# Mutating a minibinder against a Vibrio S24 family peptidase

The target is an S24 family peptidase from Vibrio.

Target sequence: SAGGGFINEDGESIMVSSHFLPLLNSVRVETLIALRVHGDSMEPAISDEGIVFIDTADKKIIDGKVYVYKQADVLRVKRLEYSVNGLVIKSFNDRYSDERISKKDFDDFCVIGRVIYSINKL

Starting binder: MPTLDARIAQVKEIMGAAAEILEERRRGDRAVVLLYNRRTDTYAVAAFDLRTPDIVRLLTVFNEPEAEARRRYRRALRSLGLPA

Predicted starting complex, target first:
């Protein structure tokens, strides 16, 4: 079907056309989640109150990519990269310092999925 | 296409083992859930509308305090035409 090729927000939900999904690099609706982001640590790339789309099937950390992850049951959106002793958690906003997670702390760390698209408030 | 039960289970799993569903309204292929995580003392609201396979409505908001989450829950119910 050619209809409905848009993402629409009505305040409390996002409508995503199935015809838009191929434009997100073969993400299937089954593994897609849309999340509202709180905070400014990823500005300007991802705004406070912006929306990110994540592929929950894509949990492999590739250096510099953006992920939603859970640490001690707190969800965050950050850039991740490996280091020799663990992970480095990076913000796009340079007012925030890098955080480091050693390998011994990985048991309380879980990648939810890779951010593949975002809608920012300007 | 995932069922409502599968979507709700996915959000609960994402939130964590300490999560519980406080409120749920559903009718047909529409649902809104309000979740609470005792470990973090935070709330989440997830809304789903799977009635039209060409258009999938979803949004989850995690890490909210109670008052905001309950307001969001009520707004989501109205948006999807579900009873309070």

None of these binders has been made or assayed, so every structure and every effect on binding is a prediction.

## 1. P53H and D54T

With the starting binder as the template, what do P53H and D54T do?

Together they are expected to hurt badly. In this binder loop, Pro53 grazes target Ser18, while Asp54 hydrogen-bonds to it through the backbone. The mutant cannot be placed reliably on the target. The loop may change shape, but neither mutation can be blamed individually.

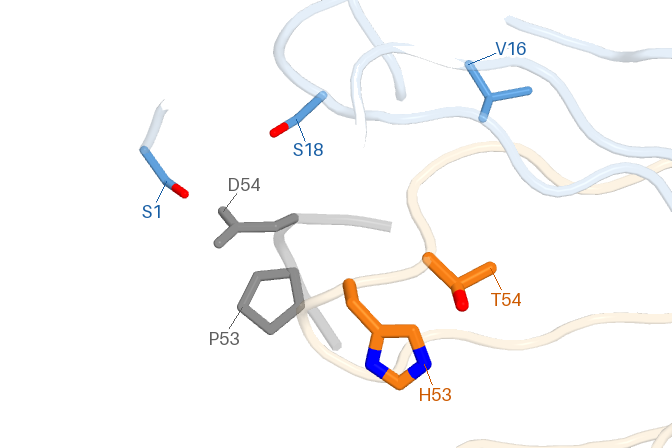
P53H and D54T laid onto the template's pose near target Ser1, Val16 and Ser18, with old side chains gray, new ones orange and target residues blue. Dashes in these pictures mark polar contacts in a single prediction; a bond that most other predictions lack is treated as absent in the text.

## 2. N63D

How does N63D affect the template?

It is expected to hurt. Binder loop residue Asn63 hydrogen-bonds to the backbone of target Leu75, and with aspartate there the binding mode becomes uncertain. Aspartate has a similar shape but lacks the amide's hydrogen-bond donor, which may be what this site needs.

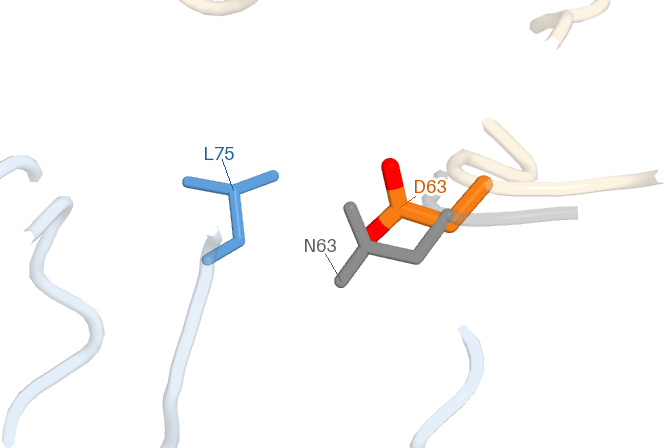
N63D beside target Leu75.

## 3. V56I and T60S

What follows from V56I and T60S in the binder's fourth strand?

The pair is expected to help, and this mutant becomes the template. Ile56, like valine, pairs with the backbone of target Val16 and rests against Val29. Ser60 keeps the backbone bonds to target Ala34 and Arg36 but gives up threonine's contact with Leu35. Binder Asp54 also gains a side-chain hydrogen bond to target Ser18. The larger isoleucine may fill its hydrophobic site better, though neither mutation is tried alone.

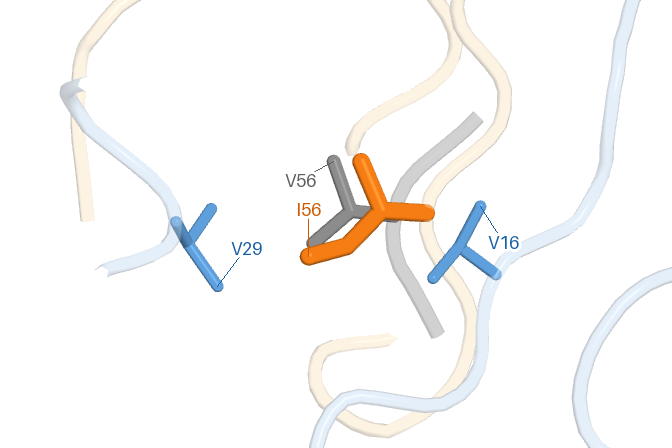
V56I with target Val16 and Val29.

## 4. R39E and D54R

What happens when R39E and D54R reverse two loop charges?

The reversals are expected to hurt severely. Binder Arg39 forms salt bridges with target Asp73 and Asp108, and binder Asp54 hydrogen-bonds to target Ser17 and Ser18. No dependable complex emerges for the mutant. Glutamate would probably be repelled by the two aspartates, but either mutation could contribute.

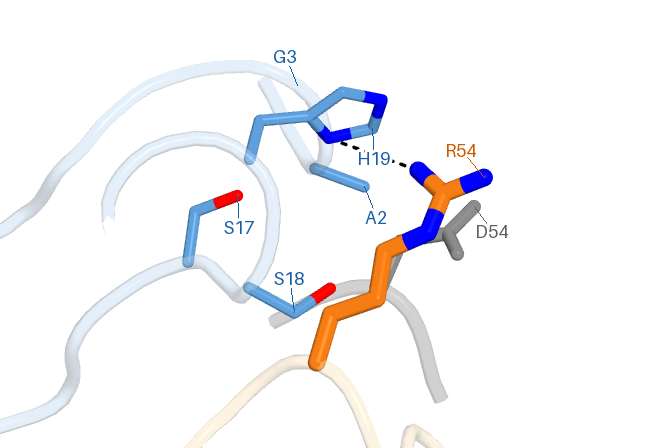
D54R near target Ser17, Ser18 and His19.

## 5. N63D

How does N63D fare now that the template carries Ile56 and Ser60?

Here it is expected to hurt greatly. Binder Asn63 still bonds to the backbone of target Leu75 in this template, and replacing it again leaves the placement in doubt. The strand mutations apparently do not compensate for the missing amide.

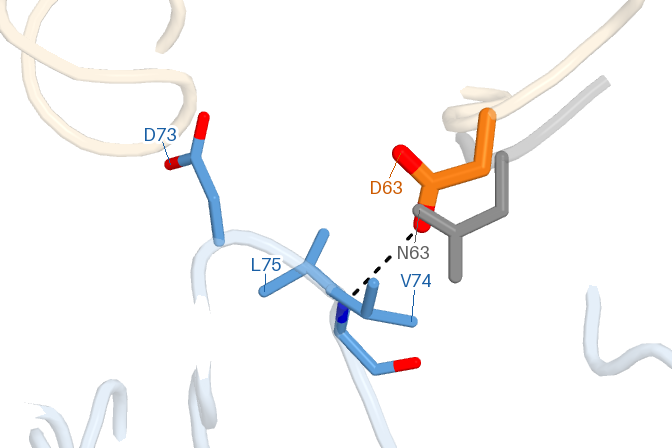
N63D with target Asp73, Val74 and Leu75.

## 6. M15E and L59E

What is the effect of introducing glutamates through M15E and L59E?

They are expected to hurt a great deal. Met15, in the binder's first helix, only brushes target Lys70 and Asp73, whereas strand residue Leu59 nestles among target Glu12, Ser13, Ala34, Leu35 and Ile51. The mutant finds no convincing fit. A negative charge in that partly hydrophobic site, next to Glu12, is the likelier cause, although the pairing leaves this open.

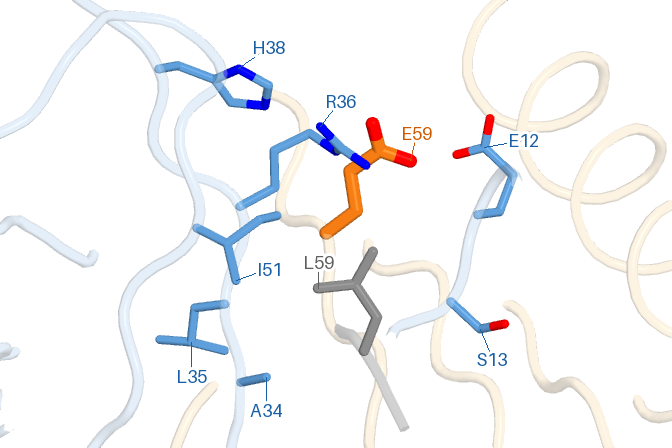
L59E laid onto the template's pose among target Glu12, Ser13, Ala34, Leu35 and Ile51.

## 7. D54L

What does D54L do by itself?

This mutation is expected to hurt sharply. Binder Asp54 holds target Ser17 and Ser18 through its backbone and also bonds to Ser18 through its side chain. With leucine, no trustworthy complex is predicted. Since the threonine and arginine mutants also fare poorly, aspartate may support the local loop shape.

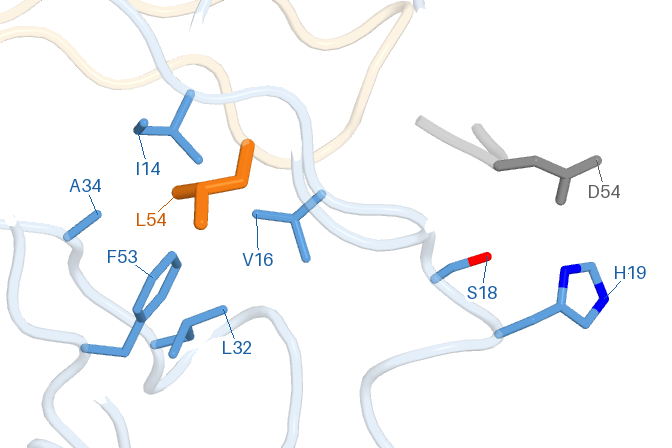
D54L laid onto the template's pose near target Val16, Ser18 and His19.

## 8. A76G

Does removing a methyl group with A76G matter?

Yes, it is expected to hurt substantially. Ala76, in the binder's second helix, lies against target Glu12, and the glycine mutant has no well-defined placement. Glycine removes the contacting side chain and may also loosen the helix.

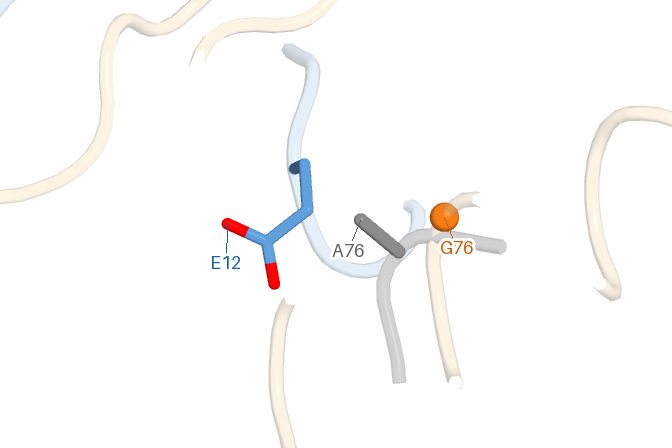
A76G beside target Glu12.

## 9. N63W

How does the template respond to N63W?

Tryptophan is expected to hurt badly. It replaces the small binder amide that bonds to the backbone of target Leu75, and the modelled complex becomes unreliable. Tryptophan can donate a hydrogen bond but is much bulkier, so this and N63D suggest that both size and donor chemistry matter.

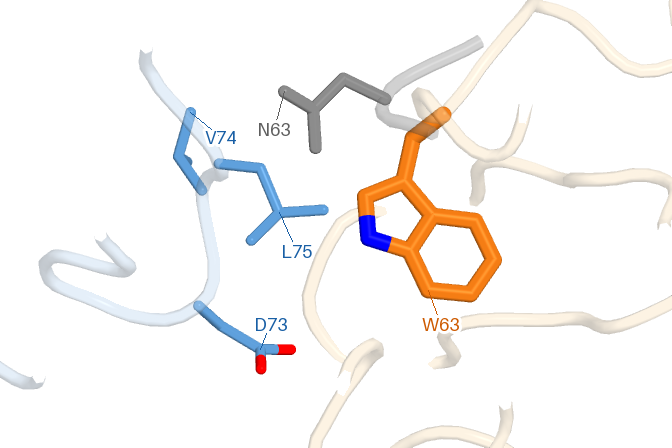
N63W with target Asp73, Val74 and Leu75.

## 10. I55G

What comes of removing a loop side chain with I55G?

It is expected to help, and Gly55 joins the template. Binder Ile55 leans on target Met15, while glycine only skims target Met15 through Ser18. Binder Thr52 now meets Met15, and binder Asp54 loses its side-chain bond to Ser18. Glycine's flexibility may let the loop settle more comfortably, though the contacts alone do not explain the gain.

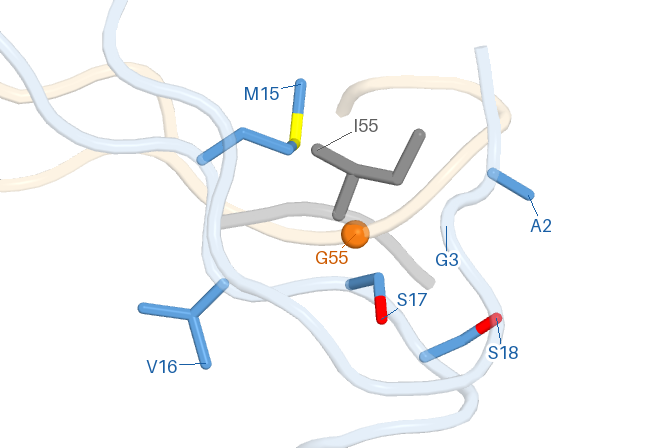
I55G near target Met15, Val16, Ser17 and Ser18.

## 11. R39D

What does the single charge reversal R39D do?

It is expected to hurt severely. Binder Arg39 lies against target Ala72 and Asp73 and pairs its charge with Asp73 and Asp108. The mutant cannot be positioned with confidence. Repulsion from this acidic patch would account for both this result and the mutant containing R39E.

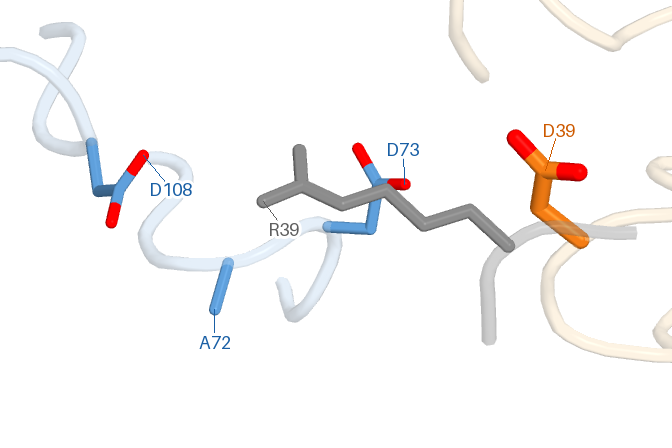
R39D with target Ala72, Asp73 and Asp108.

## 12. S79L

How does S79L in the binder's second helix fare?

Leucine here is expected to hurt greatly. Ser79 hydrogen-bonds to the backbone of target Asp10, whereas Leu79 merely grazes target Ser13. The binder shifts and its Arg57 reaches target Val29, but its Arg7, Gln10 and Arg39 lose contacts with target Val29, Ile33 and Ala72, respectively. The small polar side chain seems to help seat the whole binder.

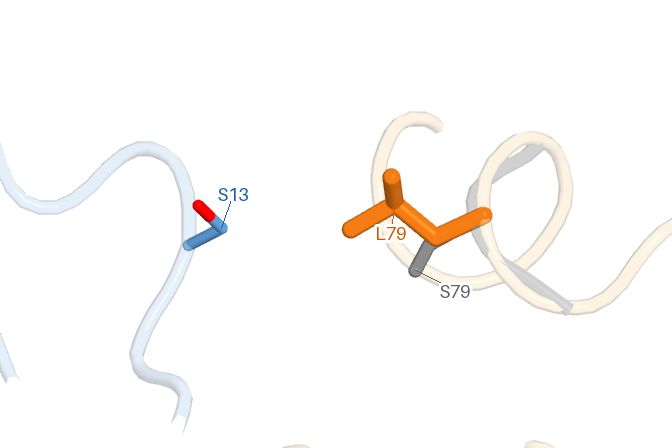
S79L near target Ser13, with the old binder laid onto the new pose.

## 13. V61T and N63D

What if V61T accompanies N63D?

The combination is expected to hurt heavily. In the template, binder Val61 touches target Arg36 and His38, and binder Asn63 bonds to target Leu75. The mutant has no credible binding mode. N63D is already unfavorable alone, so this says little about V61T.

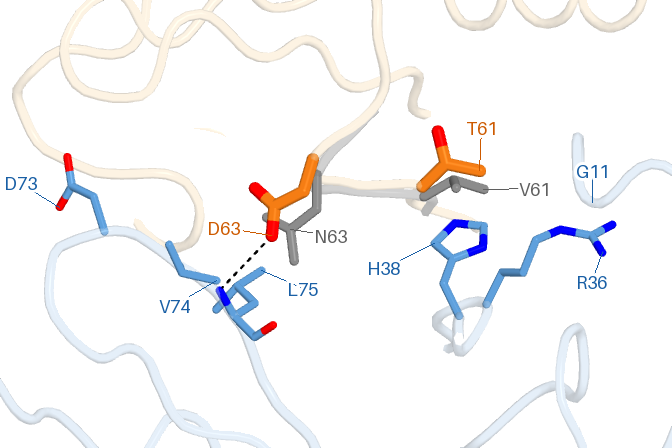
V61T and N63D near target Arg36, His38 and Leu75.

## 14. F62M

What results from exchanging hydrophobic side chains with F62M?

The exchange is expected to hurt a great deal. Binder loop residue Phe62 sits against target Leu35 and Leu75, and with methionine the complex is poorly defined. A flexible chain probably cannot cover these leucines as a broad, rigid ring does.

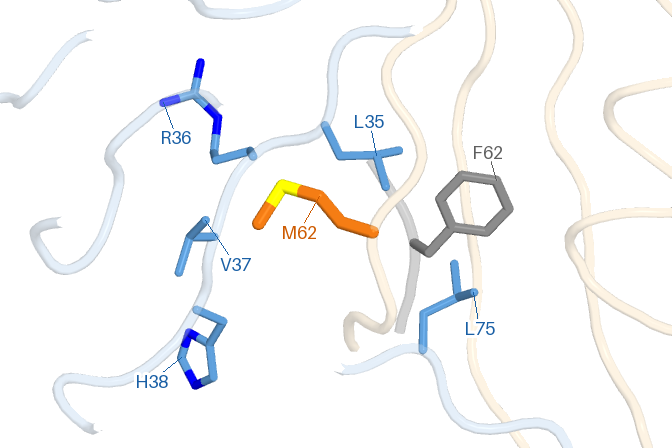
F62M near target Leu35, His38 and Leu75.

## 15. P2K and E64D

What do the loop mutations P2K and E64D do together?

They are expected to hurt badly. Binder Pro2 rests on target Glu30, while Lys2 finds no lasting partner. Binder Glu64 hydrogen-bonds to target His38, while Asp64 forms a salt bridge with target Arg36. The binder moves, gaining hydrogen bonds to target Ala72 and Asp73, but its Arg7 releases target Val29 and Leu32 and its Gln10 leaves Ile33. The new bonds apparently do not repay those losses, and either mutation could drive the shift.

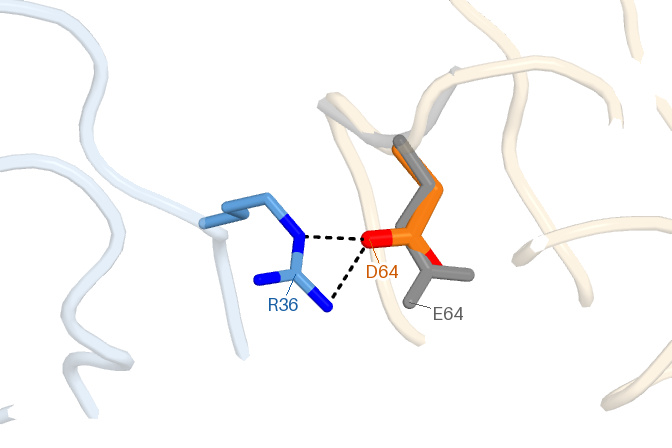
E64D beside target Arg36, with the old binder laid onto the new pose.

## 16. V61T

What does V61T do alone?

It is expected to help, and Thr61 is carried into the template. Valine at this binder strand position touches target Arg36 and His38. Threonine stays against Arg36 and adds a hydrogen bond to it, a plausible source of the gain. Binder Phe62 gains a backbone bond to target His38, and binder Arg72 meets Arg36. In exchange, binder Asp54 and Glu64 lose hydrogen bonds to target Ser18 and His38, respectively. This points to N63D as the liability in mutant 13.

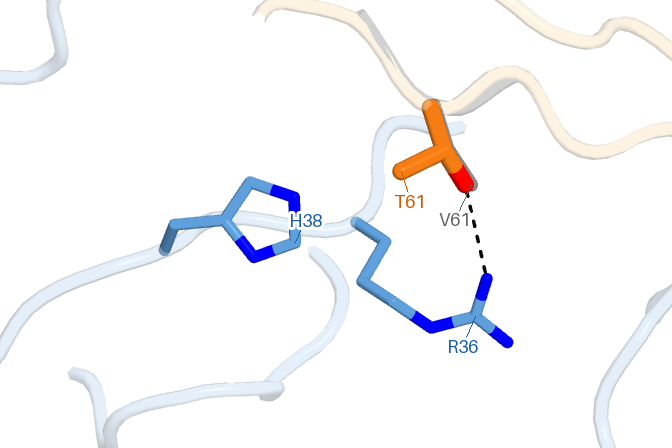
V61T with target Arg36 and His38.

## 17. A17N

How does A17N affect predicted binding?

It is expected to hurt. Binder loop residue Ala17 has no consistent target partner, and asparagine only brushes target Asp73. Elsewhere, binder Thr61 loses its hydrogen bond to target Arg36, and binder Glu64 and Arg72 lose contact with target His38 and Arg36, respectively. The cost therefore appears indirect.

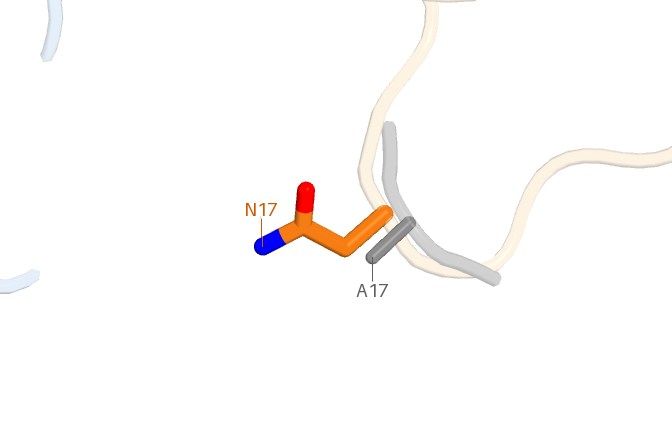
A17N, with no target residue close enough to draw.

## 18. E13A

What does E13A in the binder's first helix change?

It is expected to make little difference, and the template keeps Glu13. Either side chain only skims target Lys70, which suggests a peripheral position. Binder Asp54 regains its backbone bond to target Ser18 without evident benefit.

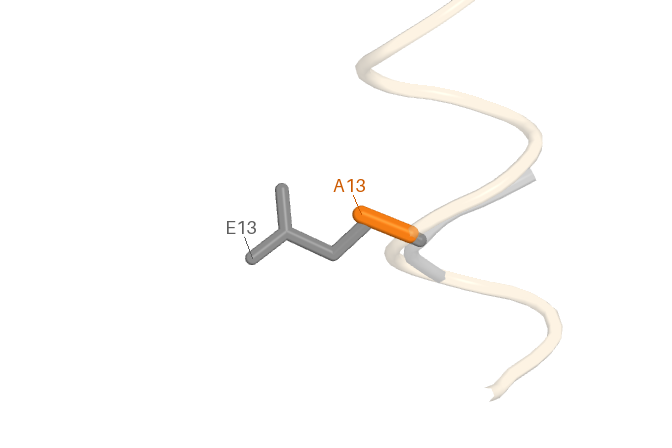
E13A, with no target residue near enough to show.

## 19. G55E and L59Y

How do G55E and L59Y fare together?

They are expected to hurt severely. Binder Glu55 contacts target Ser1 and Met15, where glycine lightly touches Met15 and Val16. Binder Tyr59 hydrogen-bonds to target Glu12 but abandons leucine's contacts with Ala34, Leu35, Arg36 and Ile51. Binder Asp54, Ser60 and Thr61 gain hydrogen bonds, while other packing against target Met15 and Ala34 is lost. As in mutant 6, poor filling of the leucine's site is a plausible cause, but the mutation at position 59 is not isolated.

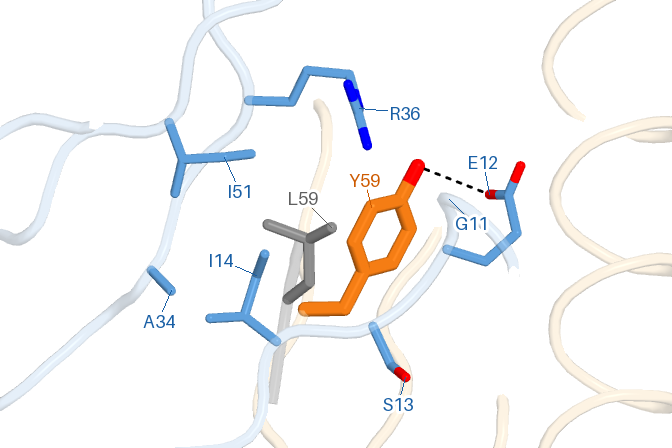
L59Y near target Glu12, Ser13, Ala34, Arg36 and Ile51.

## The resulting design

The best design carries I55G, V56I, T60S and V61T, which together are expected to help greatly relative to the start.

Final binder: MPTLDARIAQVKEIMGAAAEILEERRRGDRAVVLLYNRRTDTYAVAAFDLRTPDGIRLLSTFNEPEAEARRRYRRALRSLGLPA

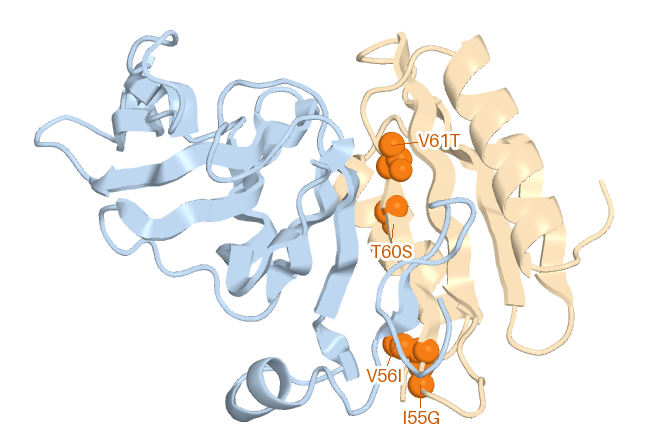
The final complex, with the target pale blue, the binder pale orange and side chains that differ from the start as orange spheres.

## What this target wants

The predictions favor a binder strand whose residues 56, 58 and 60 pair with the backbone of target Val16, Ile14, Ala34 and Arg36. Along it they prefer Ile56 with Ser60, a flexible Gly55 just before, and Thr61 to hydrogen-bond to target Arg36. Hydrophobic contact comes from the binder's aromatic Phe62 against target Leu35 and Leu75, and from its aliphatic Leu59, although that residue is only changed in pairs.

Around the strand, the predictions favor keeping the binder's positive Arg39 by target Asp73 and Asp108, its Asn63 amide by target Leu75, its loop residue Asp54, and its small helix residues Ala76 and Ser79. They disfavor acids at binder positions 39 and 63, bulky hydrophobic groups at 54, 63 and 79, methionine at 62, glycine at 76 and asparagine at 17. They also disfavor new contacts gained at the cost of pulling binder Arg7 and Gln10 away from the target.